Mutating a minibinder against a YbjN domain

Our target was a YbjN domain-containing protein from Planctomycetota: MTEEHERIQEWLLEKELKHEFDENREIFKLGFSGDHGDVRMAISVESDSVRIVTHPANKVPAAQRAAIAEAVARANYGMKVGCFELDLDDGELLFKVSHLTGGERVDDRVLEHLVFVGPAMCERYLPAFLSVIYGNEDVTLAVKAAEL

Here is the 93-residue minibinder we started from: RIVRIPAASNEELGVEVKMAYDVDERRLYVLVRQEGRLYAFQFKIDIDSVLIVFSKKGNSILRVKARFKDPDKLSATVSLDDKVVKKGTLELN

This is the structural model for those sequences.
């Protein structure tokens, strides 16, 4: 664990965020519970960047991947920070945010935003994604409903 | 494989409810539309009932009950404020 990793762990502890550190991958793993499902998070700390990935527990079934690809494109359009990504080969859906540090320490306020944007976007859009997958909801209407 | 319950909706209560079971995940999904907003709740099959405070004001209680009748049938009931909104049996074969 590097000095930057130790600093981020101290921040996680101060925020009372349950986590574990995977020594082999050098990443922090977190879980968040939400009204629409649980999400998992991975925080990767590199020399010049911080990358945070947030995963809903669900994989998109093959038959619904084309519809969810459109939903992702609609949700991402105009998004200020981060984006959803869909793996069309296995249905993995995630939200990714990356922050270039240039080797500098990440400001605590910036880190807070980076950590919480993924769970917030998952909570906002999961009802739309799940309604499309399991409720045959129209993609356009579902995404617009999430953005109200 | 997704098995959807044919809809018999209760429009008197101002909500639309859809239910589906994902056989591979072994999860029941309850999808609710109210006042243009969408809500999605998911449950593993081992639930007896779940109380969900539902609405912007937190005034309504959504109750979901789901139970296997036998290996091939999942019975599910969704009630809002003790009135049944959606009920059905999913045939899993």
């Amino acid at each position: 664990m590097t000095e930057e990793h130790e600093r981020i762990q101290e921040w996680l502890l101060e925020k009372e965020l349950k986590h574990e550190f995977d020594e082999n991958r050098e990443i922090f793993k977190l879980g968040f519970s939400g009204d629409h499902g649980d999400v998992r998070m991975a925080i990767s700390v590199e020399s010049d960047s911080v990358r945070i990935v947030t995963h809903p527990a669900n994989k998109v079934p093959a038959a619904q991947r084309a519809a969810i690809a459109e939903a992702v494109a609609r949700a991402n359009y105009g998004m200020k920070v981060g984006c959803f990504e869909l793996d069309l080969d296995d249905g993995e859906l995630l939200f990714k945010v990356s922050h270039l540090t240039g080797g500098e320490r990440v400001d605590d306020r910036v880190l807070e935003h980076l950590v919480f944007v993924g769970p917030a976007m998952c909570e906002r859009y999961l009802p739309a994604f799940l309604s499309v997958i399991y409720g045959n909801e129209d993609v356009t209407l579902a995404v617009k409903a999430a953005e109200l | 494989r997704i098995v959807r319950i044919p809809a018999a909706s209760n429009e008197e209560l101002g909500v639309e409810v859809k239910m589906a079971y994902d056989v591979d995940e072994r999860r029941l999904y309850v999808l609710v539309r109210q006042e243009g907003r969408l809500y999605a709740f998911q449950f593993k099959i081992d639930i007896d009932s779940v109380l969900i405070v539902f609405s912007k004001k937190g005034n309504s209680i959504l109750r979901v009950k789901a139970r296997f009748k036998d290996p091939d049938k999942l019975s599910a009931t969704v009630s809002l404020d003790d009135k049944v909104v959606k009920k059905g049996t999913l045939e899993l074969n």

On the target, the site took in a helical stretch from Pro127 to Gly135, the residues just beyond it, and loops bearing His36 and Asn58. The binder faced these mostly with its strands. All structures and binding outcomes here came from computation, not measurement.

Our first step combined R4K, K18M, Y29E and L31G in the binder. Arg4 had hydrogen-bonded to target Ile133, Tyr134 and Asn136, Lys18 had paired with target Glu137, and Tyr29 and Leu31 had covered target Leu130 and Tyr134. Honestly, in the prediction this mutant looked like a big step backward. It could not be placed reliably, perhaps because polar links and hydrophobic cover were disturbed together.

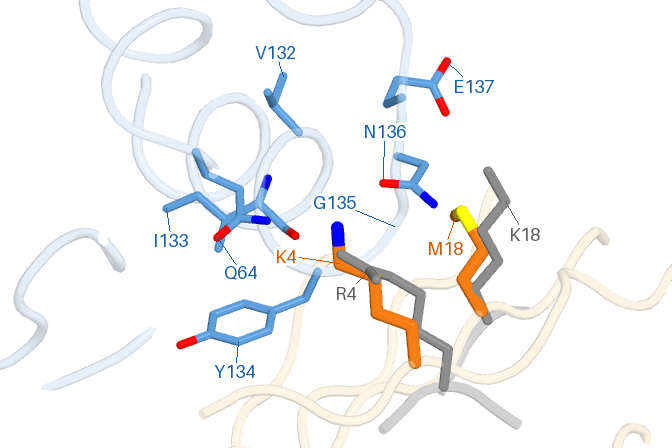
R4K and K18M are laid onto the earlier pose near target Tyr134 and Glu137, with old side chains gray, new ones orange and target residues blue. Throughout, dashed lines are the polar contacts of just the one model drawn; only those that persist from model to model count as bonds in the text.

Back on the starting design came E25Q, Y29L, R67D and P71E. Glu25 had hydrogen-bonded to target Tyr134 and Tyr29 to target Asn58, while the other two had no lasting contact. For predicted binding, the set was detrimental. Gln25 turned to the target's Lys59 backbone, and Leu29 kept the hydrophobic packing but lost the Asn58 bond, a plausible cost.

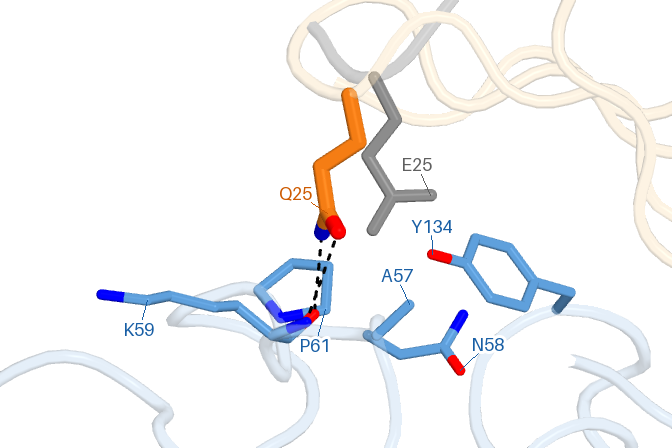
E25Q is shown with target Asn58, Lys59 and Tyr134.

Next were A20F and L31V, at two strand positions that had rested against target Tyr134. Under this pair, predicted binding was far worse. No trustworthy arrangement emerged. Phenylalanine may have crowded the tyrosine, while the shorter valine may have covered less of the helix.

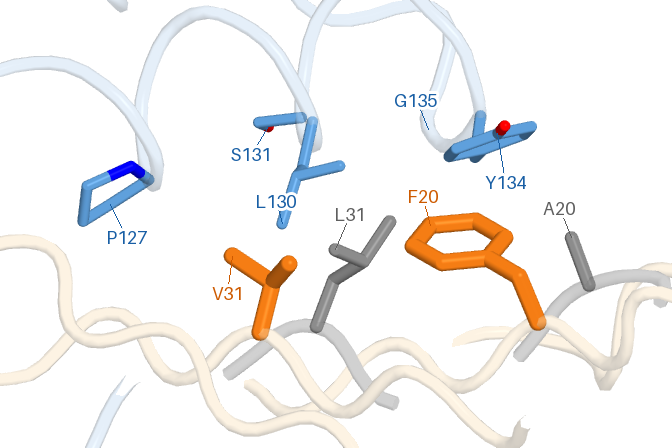
L31V and A20F are shown with target Leu130, Ser131 and Tyr134.

Then came Y29H, R33L, A40M and F41V. Tyr29 had bonded to target Asn58, Arg33 had formed a salt bridge with target Glu137, Ala40 had nestled against target Pro127 and Leu130, and Phe41 had grazed target Asp35. Honestly, the modelled mutant looked like a major setback. Its placement was uncertain, so lost charge pairing and crowding at position 40 were only possible explanations.

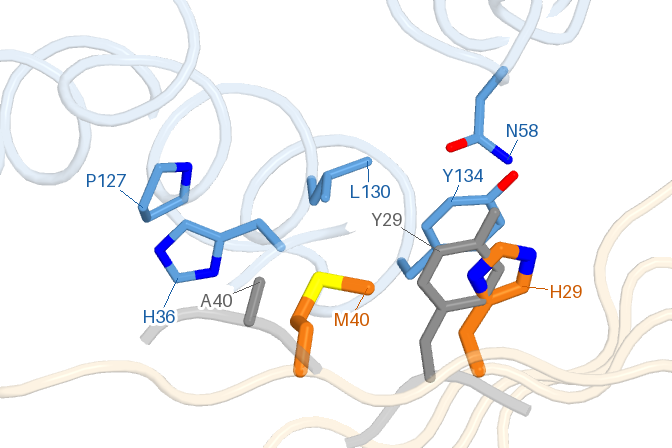
A40M and Y29H are shown with target His36, Asn58 and Leu130.

R4W and A20V changed the arginine that held the target's backbone at Ile133 and Tyr134, and the alanine beside that tyrosine. For computed binding, they were strongly detrimental. Val20 still met the tyrosine, but Trp4 found no regular partner, and binder Lys18 lost its salt bridge. Tryptophan probably could not reproduce arginine's fan of hydrogen bonds at the helix end.

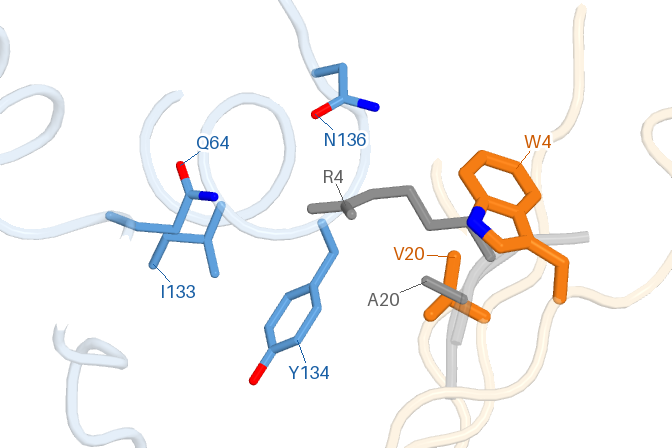
R4W and A20V are shown with target Ile133, Tyr134 and Asn136.

L31V returned, now with L38R. Leu31 had touched target Leu130, Ser131 and Tyr134, and Leu38 had lain against target Ala142 and Ala145. Under these mutations, binding was predicted to be worse. Arg38 gained a salt bridge to target Glu137 but left Ala142, Val31 no longer reached Leu130, and binder Glu25 lost its hydrogen bond. The new charge pair apparently did not repay those losses.

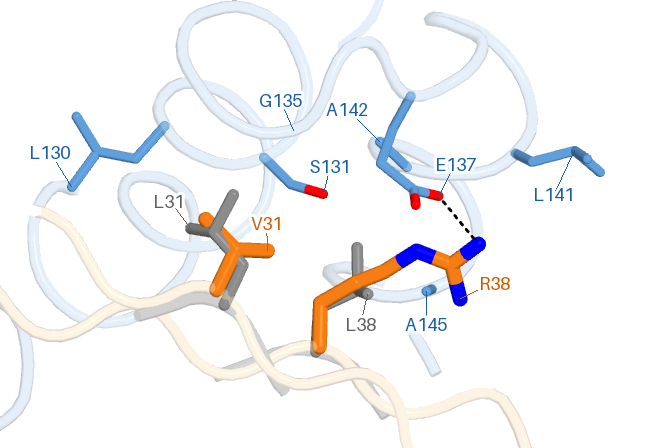
L38R and L31V are shown with target Leu130, Glu137 and Ala145.

Another step brought K18E, A20Q, D22Q and R33L. Lys18 and Arg33 had both paired with target Glu137, while Ala20 and Asp22 had contacted target Tyr134. Frankly, the prediction looked like a long slide backward. There was no dependable pose, but removing both positive partners of Glu137 and adding a negative charge nearby was likely unfavorable.

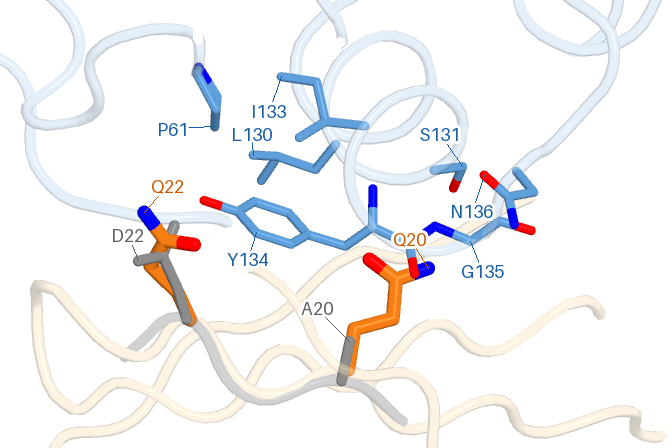
D22Q and A20Q are laid onto the earlier pose near target Pro61 and Tyr134.

R4L and D22S replaced two hydrogen-bonding partners of target Tyr134. For predicted binding, this was very detrimental. Both new residues only brushed the tyrosine, although binder Ile2 picked up target Pro61. Leucine's side chain cannot hydrogen-bond, and serine was probably too short to stand in for aspartate.

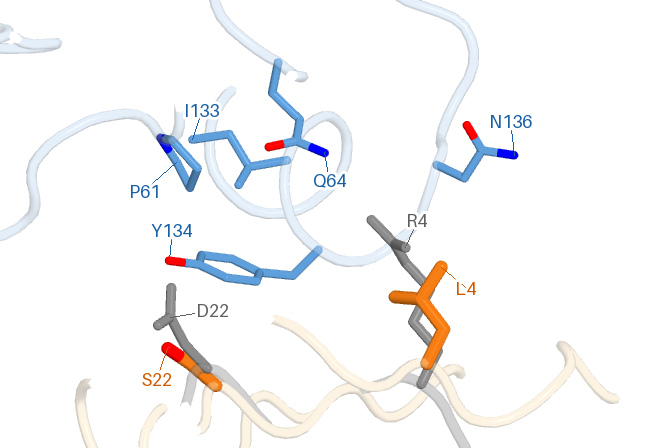
R4L and D22S are shown with target Pro61, Ile133 and Tyr134.

F41L and Q42L sat on the binder's fifth strand, where Phe41 had skimmed target Asp35 and Gln42 had hydrogen-bonded to the target's Asn58 and His36 backbone. Under the two leucines, modelled binding was much worse. Leu41 stayed marginal, Leu42 made neither bond, and binder Tyr39 came away from His36. These loops seemed to need a polar partner.

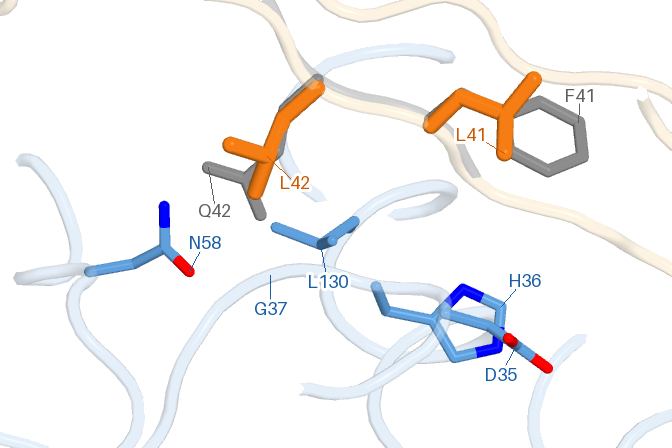
Q42L and F41L are shown with target Asp35, His36 and Asn58.

With I2S and E25Q we were back at target Tyr134, which Ile2 had leaned on and Glu25 had bonded to. Honestly, this mutant looked like a step backward in the prediction. Both new residues kept those contacts, though binder Arg4 stopped packing against target Asn136. The contacts explained little, but serine may have offered too little nonpolar surface.

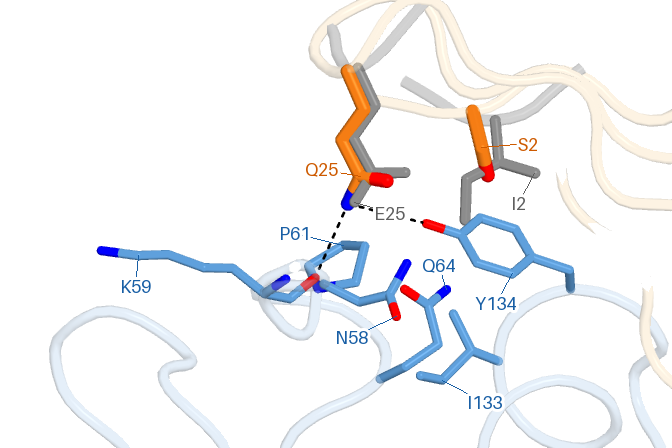
E25Q and I2S are shown with target Asn58, Pro61 and Tyr134.

Y29L and Q42M replaced both residues that had hydrogen-bonded to target Asn58. For computed binding, the pair was severely detrimental. Leu29 held on to target Tyr134 alone, Met42 hardly reached the loops, and binder Glu25 lost its bond. Leaving Asn58 and the His36 backbone without these polar partners was the likely problem.

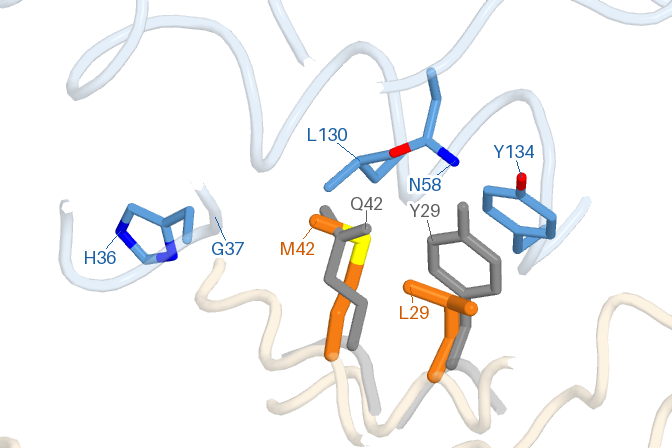
Q42M and Y29L are shown with target His36, Asn58 and Tyr134.

K18L and A40R followed. Lys18 had engaged target Gly135 and Glu137, and Ala40 had sat against target Pro127 and Leu130 while bonding through its backbone to His36. Under these changes, binding was expected to be far worse. No convincing complex formed in the model. Arginine may have been too large and charged for alanine's place, and leucine could not keep the salt bridge.

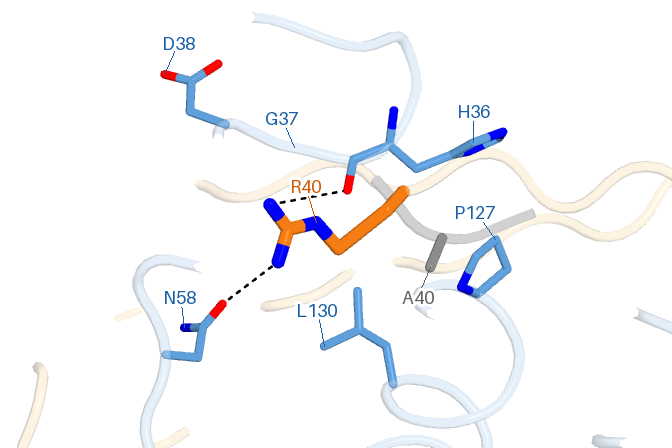
A40R is shown with target His36, Pro127 and Leu130.

The starting design, still the running best, next received F41Y and F54E. Phe41 had only grazed target Asp35, and Phe54 had no persistent target contact. Honestly, this mutant looked like an improvement in predicted binding, and it became the running best. Neither position gained a contact, but binder Tyr29 added a hydrogen bond to target Tyr134. The benefit may have been indirect, and neither mutation could be credited alone.

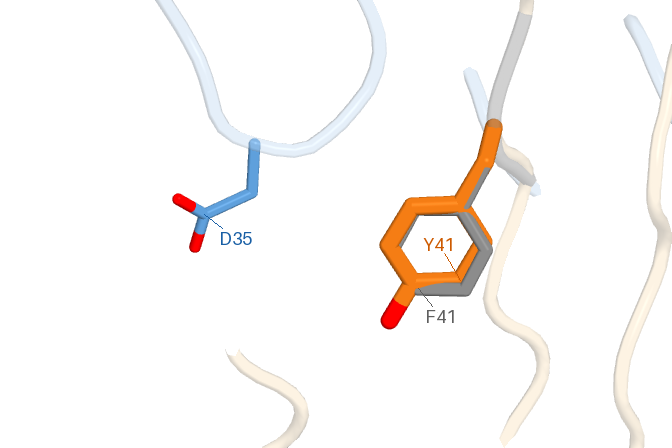
F41Y is shown with target Asp35.

Onto that design went R4N and Y29W. Arg4 had held the target's backbone at Ile133 and Tyr134, and Tyr29 had bonded to target Asn58 and Tyr134. For modelled binding, the pair was highly detrimental, and it was dropped. Asn4 kept only the Tyr134 backbone bond, Trp29 packed without hydrogen bonds, and binder Asp22, Glu25 and Ala40 lost contacts too. Shorter reach and a bulkier ring may together have unsettled the fit.

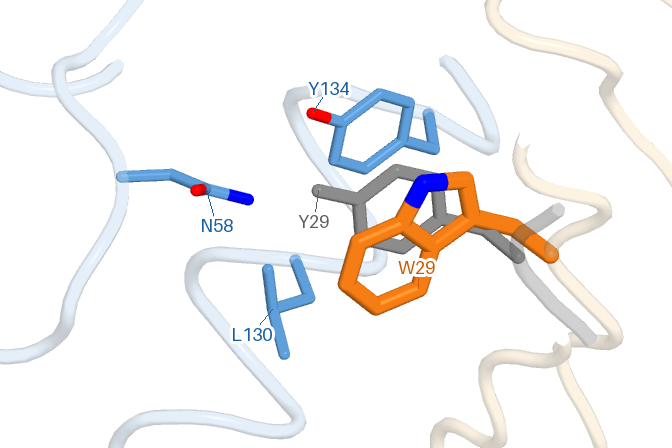
Y29W is shown with target Asn58, Leu130 and Tyr134.

The running best then received E25Q, S55V, K57H and K86N. Of the old residues, only Glu25 had a steady target contact, its bond to Tyr134. Under this set, predicted binding was better, and all four were kept. Gln25 now bonded to both Asn58 and Tyr134 of the target, while binder Arg4 gained packing against that tyrosine and binder Tyr29 gave up its bond to it. An amide can both donate and accept hydrogen bonds, which may have helped. However, E25Q had also appeared in two unsuccessful steps, and its companions here could have acted without touching the target.

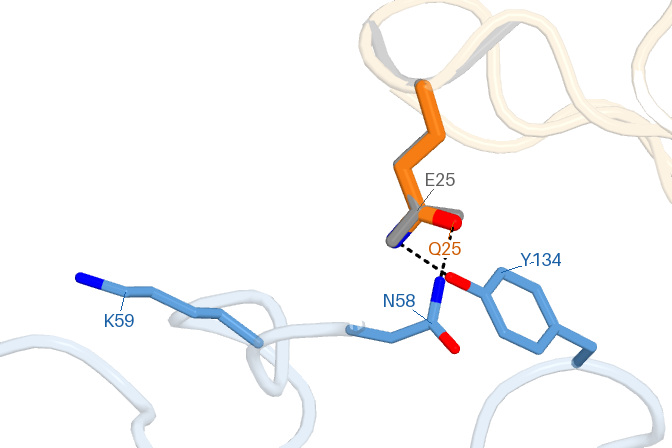
E25Q is shown with target Asn58, Lys59 and Tyr134.

That was the best design overall, carrying E25Q, F41Y, F54E, S55V, K57H and K86N, and it was predicted to bind far better than the start: RIVRIPAASNEELGVEVKMAYDVDQRRLYVLVRQEGRLYAYQFKIDIDSVLIVEVKHGNSILRVKARFKDPDKLSATVSLDDKVVNKGTLELN

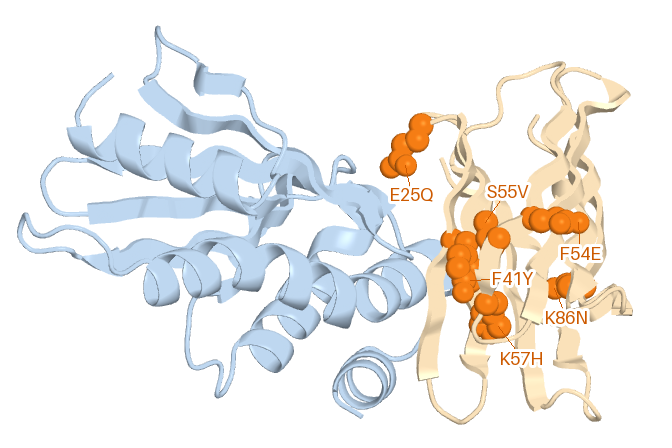
The final complex is shown with the target pale blue, the binder pale orange and side chains that differ from the start as orange spheres.

So what did this target want? Mutations always came in groups, so the lessons for single positions are inferences. The predictions favored surrounding target Tyr134 with a mixed surface: hydrophobic Ile2 and Leu31, a small Ala20, hydrogen-bonding side chains at 22 and 25, and Tyr29, which combined ring packing with a bond to target Asn58. They favored Arg4 for the backbone at the target's helix end, and positive Lys18 and Arg33 for target Glu137. Along the binder's fifth strand, they favored hydrophobic Leu38, Tyr39 against target His36, a small Ala40, and polar Gln42 for the His36 backbone.

They disfavored combinations that added bulk at binder positions 20 or 40, shortened Leu31, removed those positive charges, or replaced Tyr29 or Gln42. The predicted gains came with that core intact and the changes at its edge or away from the interface.